Researcher: The target is a Cse2 family CRISPR-associated protein from Chromatiaceae: MSTEAPDFAEYHARFERLPNGAKAGLRRAAEPDDLRDLPGLYHLFPGSRPSNQETLLAFFLPWCPELNSNTGFMTLCANSISEERIMQIARANPPDDLIALRRLVMQLHPAVGWLDLAPLLWYWGSKKTGSSKRRLVEGYYIALHKIDQGDK

The starting minibinder is: SMTLRELFAEYLRLIIKYRASGSERKKREYASQMQKVGEQIADKVMAYGIDESYLDDFWLIAYEYIYGEIDEEQVREQLEELLEILEALM

Predicted structure:
Amino acid sequence: MSTEAPDFAEYHARFERLPNGAKAGLRRAAEPDDLRDLPGLYHLFPGSRPSNQETLLAFFLPWCPELNSNTGFMTLCANSISEERIMQIARANPPDDLIALRRLVMQLHPAVGWLDLAPLLWYWGSKKTGSSKRRLVEGYYIALHKIDQGDK
Amino acid sequence: SMTLRELFAEYLRLIIKYRASGSERKKREYASQMQKVGEQIADKVMAYGIDESYLDDFWLIAYEYIYGEIDEEQVREQLEELLEILEALM
């Protein structure tokens, strides 16, 4: 019973209410496990040990200031990011895949909408992890094709 | 192709215009150009086998400038410091 996605907008609101020092700490983390030593993680997810999924959300939250974006995440990637970068993320093993994905989001900052990205992160560590990476690859190439056709 | 120094200069030019702009449409256009220059910077770092964690430093400097934590003189200085480190690694 229980694989329902959380209210991603609530997590964004919680991050925005954090003290600036906690936001800065989360922003500078180099990999997901670094967050487990940071007070901001426990302020975002109080009351129990934060899950791996919740930790991933916190790893990306500082770099997604906009709740929504006019341009979808895959279109942002297709406009600016090489095929090689996308395929490196898809082929990499944890945690290198997440580190590379976060670096890409940092490069696209501040254009990435939180509600576009958060579902990809929530399901990233599922037993169907290759399925999530397949969605990234397929979404990228669909967007790339639309751009080549003059679509927006 | 542009050298890393030329790419840093172009990124700096764009980010200054981004922060100075009062137009959301212009901000989106500058951001798009910054993202593309950023990809060329990333490509150079990867091509020379330099540790990609230096890109995190680049994006943090950019973040601090965009949100007003550092001013124009500081972003120029911090990017120059980073560029000198990267050029020494090439």

Modeller: All structures and binding changes here are computed predictions, not lab measurements.

Researcher: In binder helix 2, Lys36 touches target Ser80. Glu39 rests against the target's Ser80 and Ile81, hydrogen-bonds to Ser82 and Gln107, and salt-bridges to Arg85. Is binding better with Lys36→Arg/Glu39→Phe?

Modeller: No, it is predicted to be far worse. Arg36 finds no steady contact, and Phe39 keeps only the packing. The lost polar bonds probably matter, though either mutation could contribute.

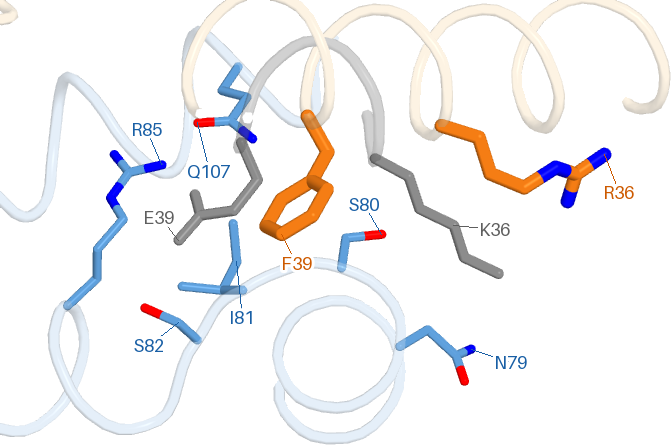
Lys36→Arg/Glu39→Phe near target Ser80, Ser82 and Arg85, with old side chains gray, new ones orange and target residues blue. Only one of the repeated predictions is pictured each time, with dashes for its possible hydrogen bonds; some don't hold up in repeat predictions, and the text doesn't count them.

Researcher: Glu52, in binder helix 3, salt-bridges to target Arg103. How does Glu52→Lys look?

Modeller: Poor; predicted binding deteriorates. Lysine retains packing and a backbone hydrogen bond with that arginine but loses the bridge, and the like charges probably repel.

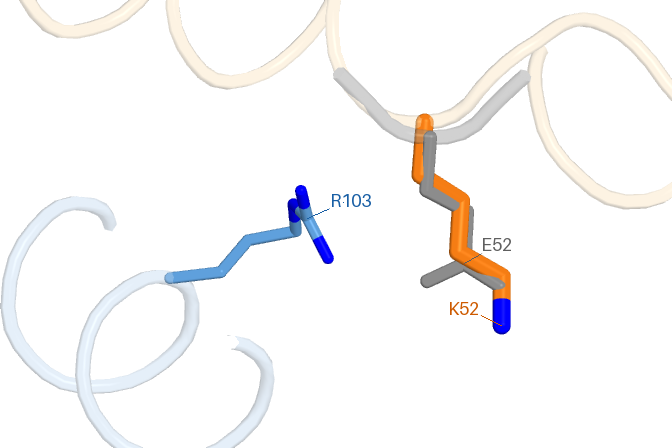
Glu52→Lys beside target Arg103.

Researcher: Binder Arg28 only grazes target Asn70. Is Arg28→Asp/Glu39→Met, which also replaces target Arg85's partner, worth pursuing?

Modeller: No, modelled binding is much worse. Asp28 hydrogen-bonds to target Asn70, but Met39 merely touches target Ser80. One new bond seems unable to offset the lost network.

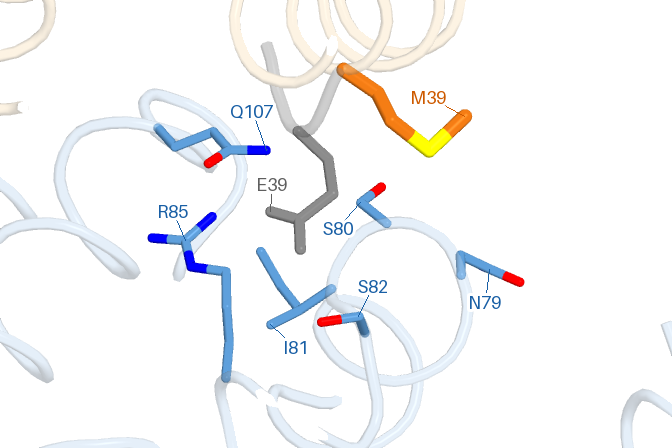
Glu39→Met near target Ser80, Ser82 and Arg85.

Researcher: Would Glu39→Asp, keeping the charge facing target Arg85, help or hurt?

Modeller: Hurt badly, the prediction says. No reliable bound arrangement emerges, so I can only suggest that aspartate is too short to reach the same partners.

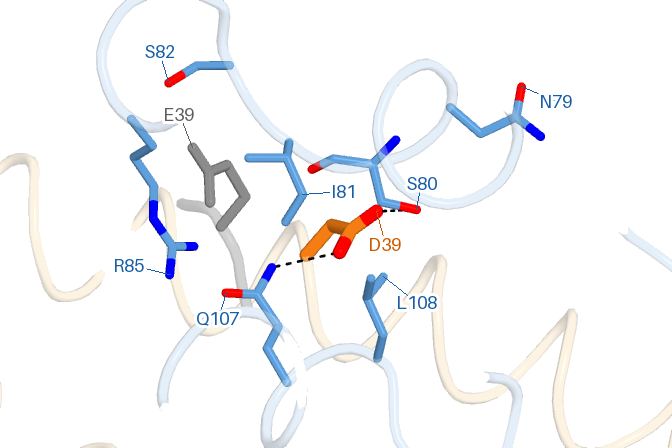
Glu39→Asp with target Ser82, Arg85 and Gln107.

Researcher: Tyr63, in binder helix 3, lies against target Arg27, Trp63 and His109. Does Tyr63→His reduce binding?

Modeller: No, it increases predicted binding, making this the best design so far. Histidine touches the same three residues, so the contacts don't explain the gain; perhaps its smaller ring fits more easily.

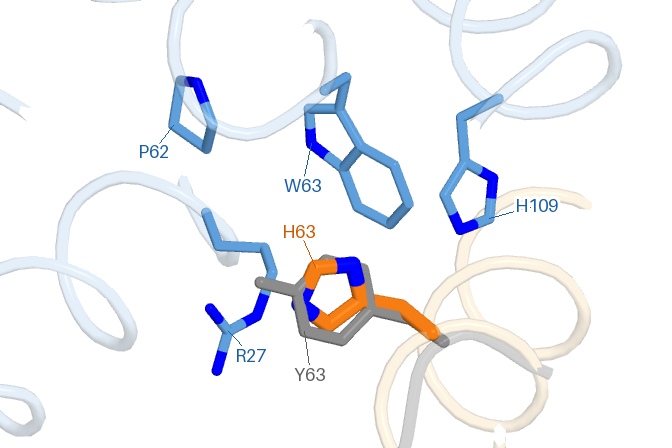
Tyr63→His among target Arg27, Trp63 and His109.

Researcher: In helix 2 of that design, Arg28 and Gly38 just brush target Asn70 and Gln107, respectively. Does it bind better with Arg28→Leu/Gly38→Glu?

Modeller: No, far worse in the prediction, which cannot place the binder reliably. Glutamate may not fit where glycine sits, but the two effects aren't separated.

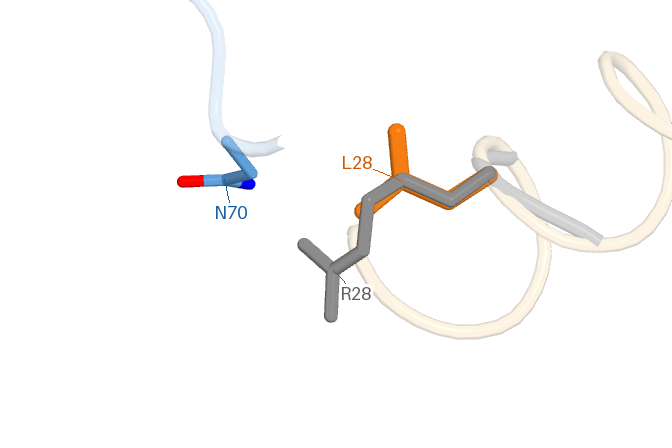
Arg28→Leu near target Asn70, with the mutant overlaid on the earlier pose.

Researcher: How does Glu39→Gln look, removing the charge from the binder's link to target Ser82, Arg85 and Gln107?

Modeller: Poor; computed binding falls sharply. Gln39 holds only target Ser80 and Gln107, and binder Gln35 loses its hydrogen bond to target Leu108. In this design, the amide apparently cannot sustain the network.

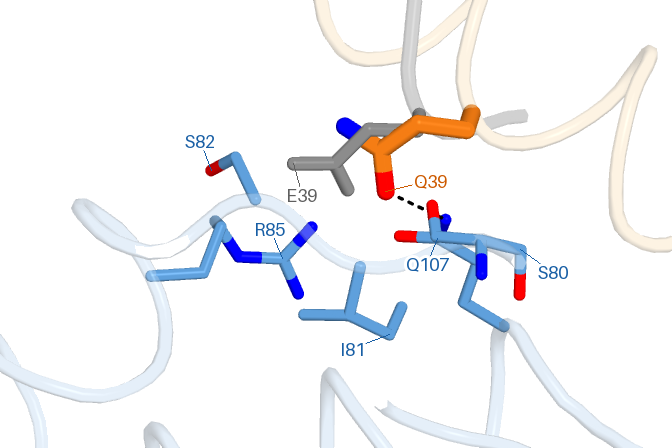
Glu39→Gln near target Ser80, Arg85 and Gln107.

Researcher: Binder His63 touches target Arg27, Trp63 and His109, while Glu69, in a binder loop, salt-bridges to that arginine. Is His63→Tyr/Glu69→Asn worth pursuing?

Modeller: No, it is expected to bind far worse. Tyr63 keeps those neighbours, but Asn69 hardly reaches the arginine, and binder Glu64 switches its bridge from target Arg28 to Arg27. Undoing the histidine gain probably costs something, and the rearranged charges may too.

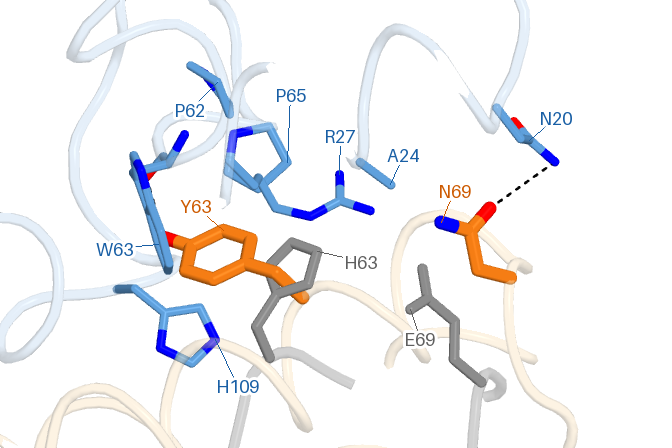
His63→Tyr/Glu69→Asn with target Arg27, Trp63 and His109.

Researcher: Trp59, in binder helix 3, presses against target Trp63, Met106 and Gln107. Would Trp59→Phe help or hurt?

Modeller: Help, according to the prediction, so it joins His63 in the best design so far. Phe59 keeps only target Met106 and Gln107, while binder Tyr67 leaves target Pro65 to touch and hydrogen-bond with His109. The smaller ring may let the helix settle better.

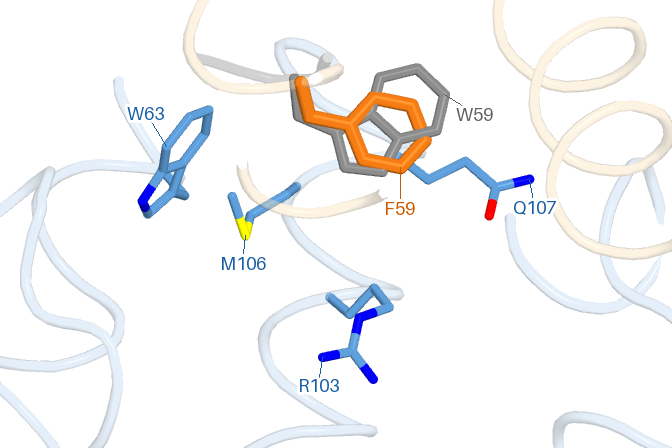
Trp59→Phe beside target Trp63, Met106 and Gln107.

Researcher: Does His63→Ser, removing the binder's ring from beside target Arg27, Trp63 and His109, reduce binding?

Modeller: No, predicted binding roughly holds. Serine loses target His109 but hydrogen-bonds to Arg27 and the Pro62 backbone. The binder shifts, gaining contacts with target Glu66 and Ser69 while its own Gln35 loses hydrogen bonds. These changes may cancel out, and His63 stays.

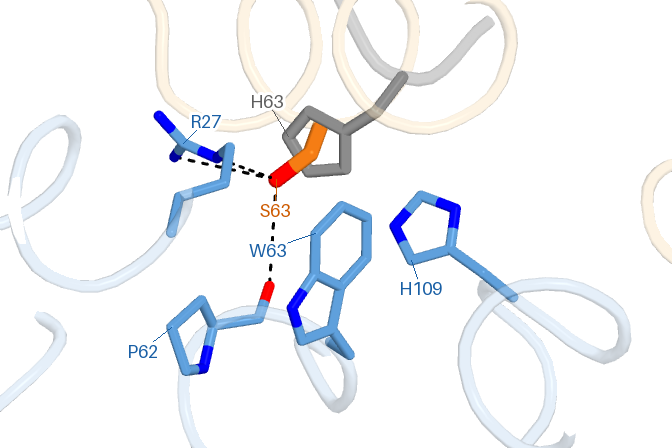
His63→Ser with target Arg27, Pro62 and His109.

Researcher: Binder Phe59 sits against target Met106 and Gln107. Is binding better with Phe59→Leu?

Modeller: No, it is computed to be far worse. Leucine touches both, and binder Lys36 loses target Ser80, which hardly explains such a drop. A flat aromatic ring may fill this spot better.

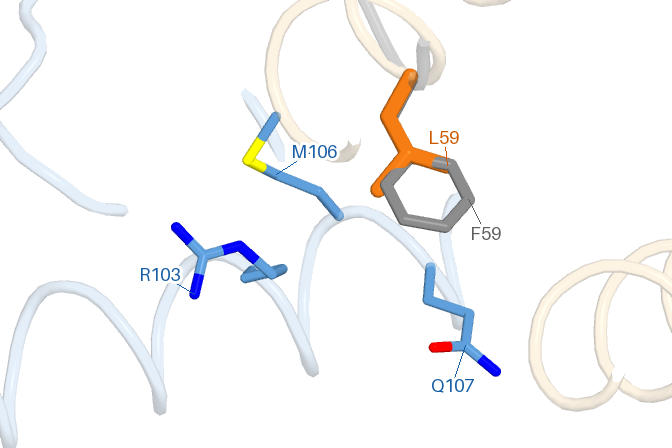
Phe59→Leu beside target Met106 and Gln107.

Researcher: How does Glu39→Leu/Phe59→Gln look, replacing both that ring and the binder's bridge to target Arg85?

Modeller: Poor; modelled binding deteriorates greatly. The binder shifts, and Leu39 lies against target Gln107 and Leu108 without polar bonds. Gln59 hydrogen-bonds to target His109 and the Met106 backbone, apparently too little to replace the network and the ring.

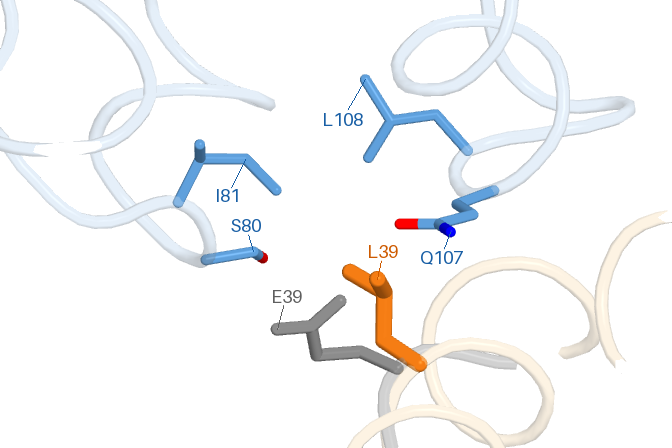
Glu39→Leu near target Gln107 and Leu108, with the old binder overlaid on the new pose.

Researcher: Gln74, in binder helix 4, has no lasting contact with the target. Is Gln74→Glu worth pursuing?

Modeller: Not for binding, which is predicted to stay about the same. Glutamate also makes no steady contact, probably explaining why, and it isn't kept.

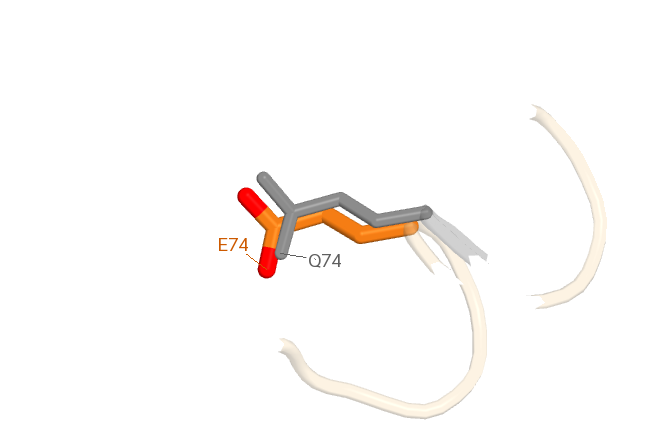
Gln74→Glu, with no target residue close enough to draw.

Researcher: Asp56, in binder helix 3, salt-bridges to target Arg103 and touches Met106. Would Asp56→Ser help or hurt?

Modeller: It is predicted to hurt greatly. Serine offers only a hydrogen bond to the arginine, suggesting that the charge, the packing or both matter here.

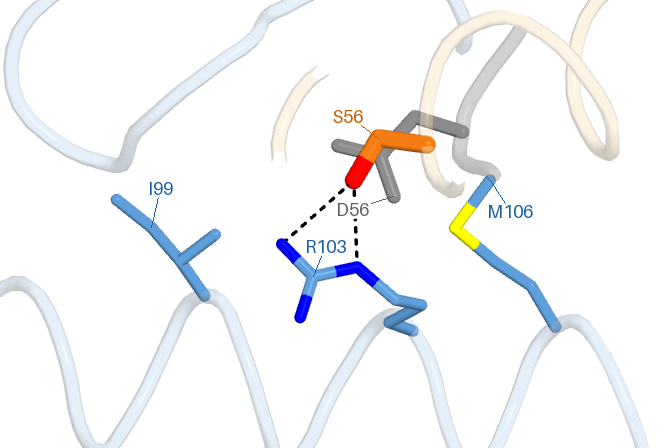
Asp56→Ser near target Arg103 and Met106.

Researcher: In binder helix 2, Ser32 skims target Ser80, and Met34 skims target His109. Does Ser32→Leu/Met34→Asn reduce binding?

Modeller: Yes, predicted binding drops steeply. Leu32 only brushes target Asn79 and Ser80, and Asn34 has no stable target partner. Such marginal contacts don't explain it; losing methionine might disturb the binder's own packing.

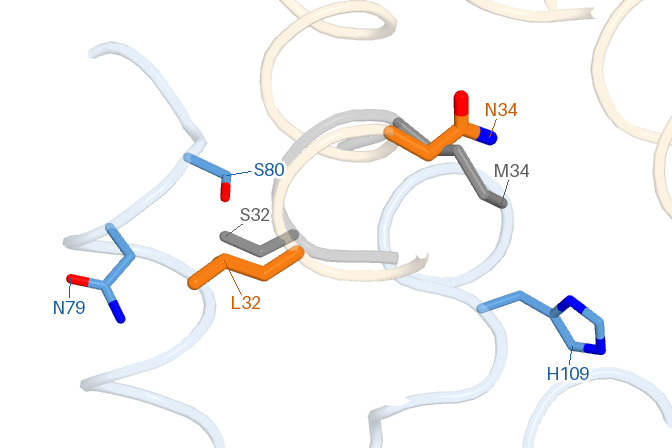
Ser32→Leu/Met34→Asn with target Asn79, Ser80 and His109.

Researcher: Binder Glu39 still bonds to target Ser82, Arg85 and Gln107, and Tyr67, in helix 3, to target His109. Is binding better with Glu39→Gln/Tyr67→His?

Modeller: Yes, predicted binding improves, and both are kept. Gln39 lies along target Ser80, Ile81 and Ser82, hydrogen-bonding to Arg85, Gln107 and the Ser82 backbone. His67 keeps the His109 bond and adds packing with target Pro65. Binder His63 now bonds to the target's Pro62 backbone, and binder Ile66 meets His109.

Glu39→Gln alone fares badly alongside Trp59 and Tyr67, so its value seems to depend on its surroundings. Smaller rings may seat the binder so that glutamine reaches its partners, but no mutant isolates His67.

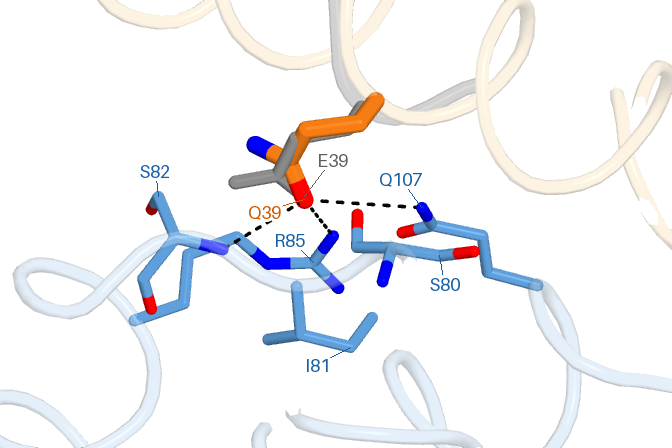
Glu39→Gln among target Ser82, Arg85 and Gln107.

Researcher: Which design is best overall?

Modeller: The one carrying Glu39→Gln/Trp59→Phe/Tyr63→His/Tyr67→His, predicted to bind far better than the start: SMTLRELFAEYLRLIIKYRASGSERKKREYASQMQKVGQQIADKVMAYGIDESYLDDFFLIAHEYIHGEIDEEQVREQLEELLEILEALM

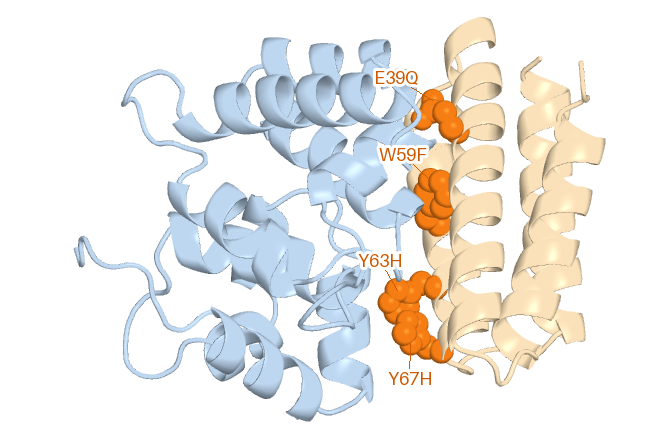
The final complex, with the target pale blue, the binder pale orange and side chains that differ from the start as orange spheres.

Researcher: What does this target want from a binder?

Modeller: On binder helix 2, the predictions favor a long polar side chain at 39 reaching target Ser82, Arg85 and Gln107: glutamate, or glutamine in the company of Phe59 and His67. On helix 3, they favor acids at 52 and 56 around target Arg103, and phenylalanine at 59 against target Met106 and Gln107. Histidine is preferred to tyrosine at 63, where serine does about as well. Binder Tyr18, Gln35 and Leu60 also line the interface, though their importance is untested.

The predictions argue against shortening residue 39, removing either acid near target Arg103, or putting leucine at 59. Every mutant with a hydrophobic residue at 39 also fares badly, though each carries a second mutation. Even lightly touching positions on helix 2 deserve care, since the paired mutations at 28 and 38, and at 32 and 34, sharply weaken predicted binding.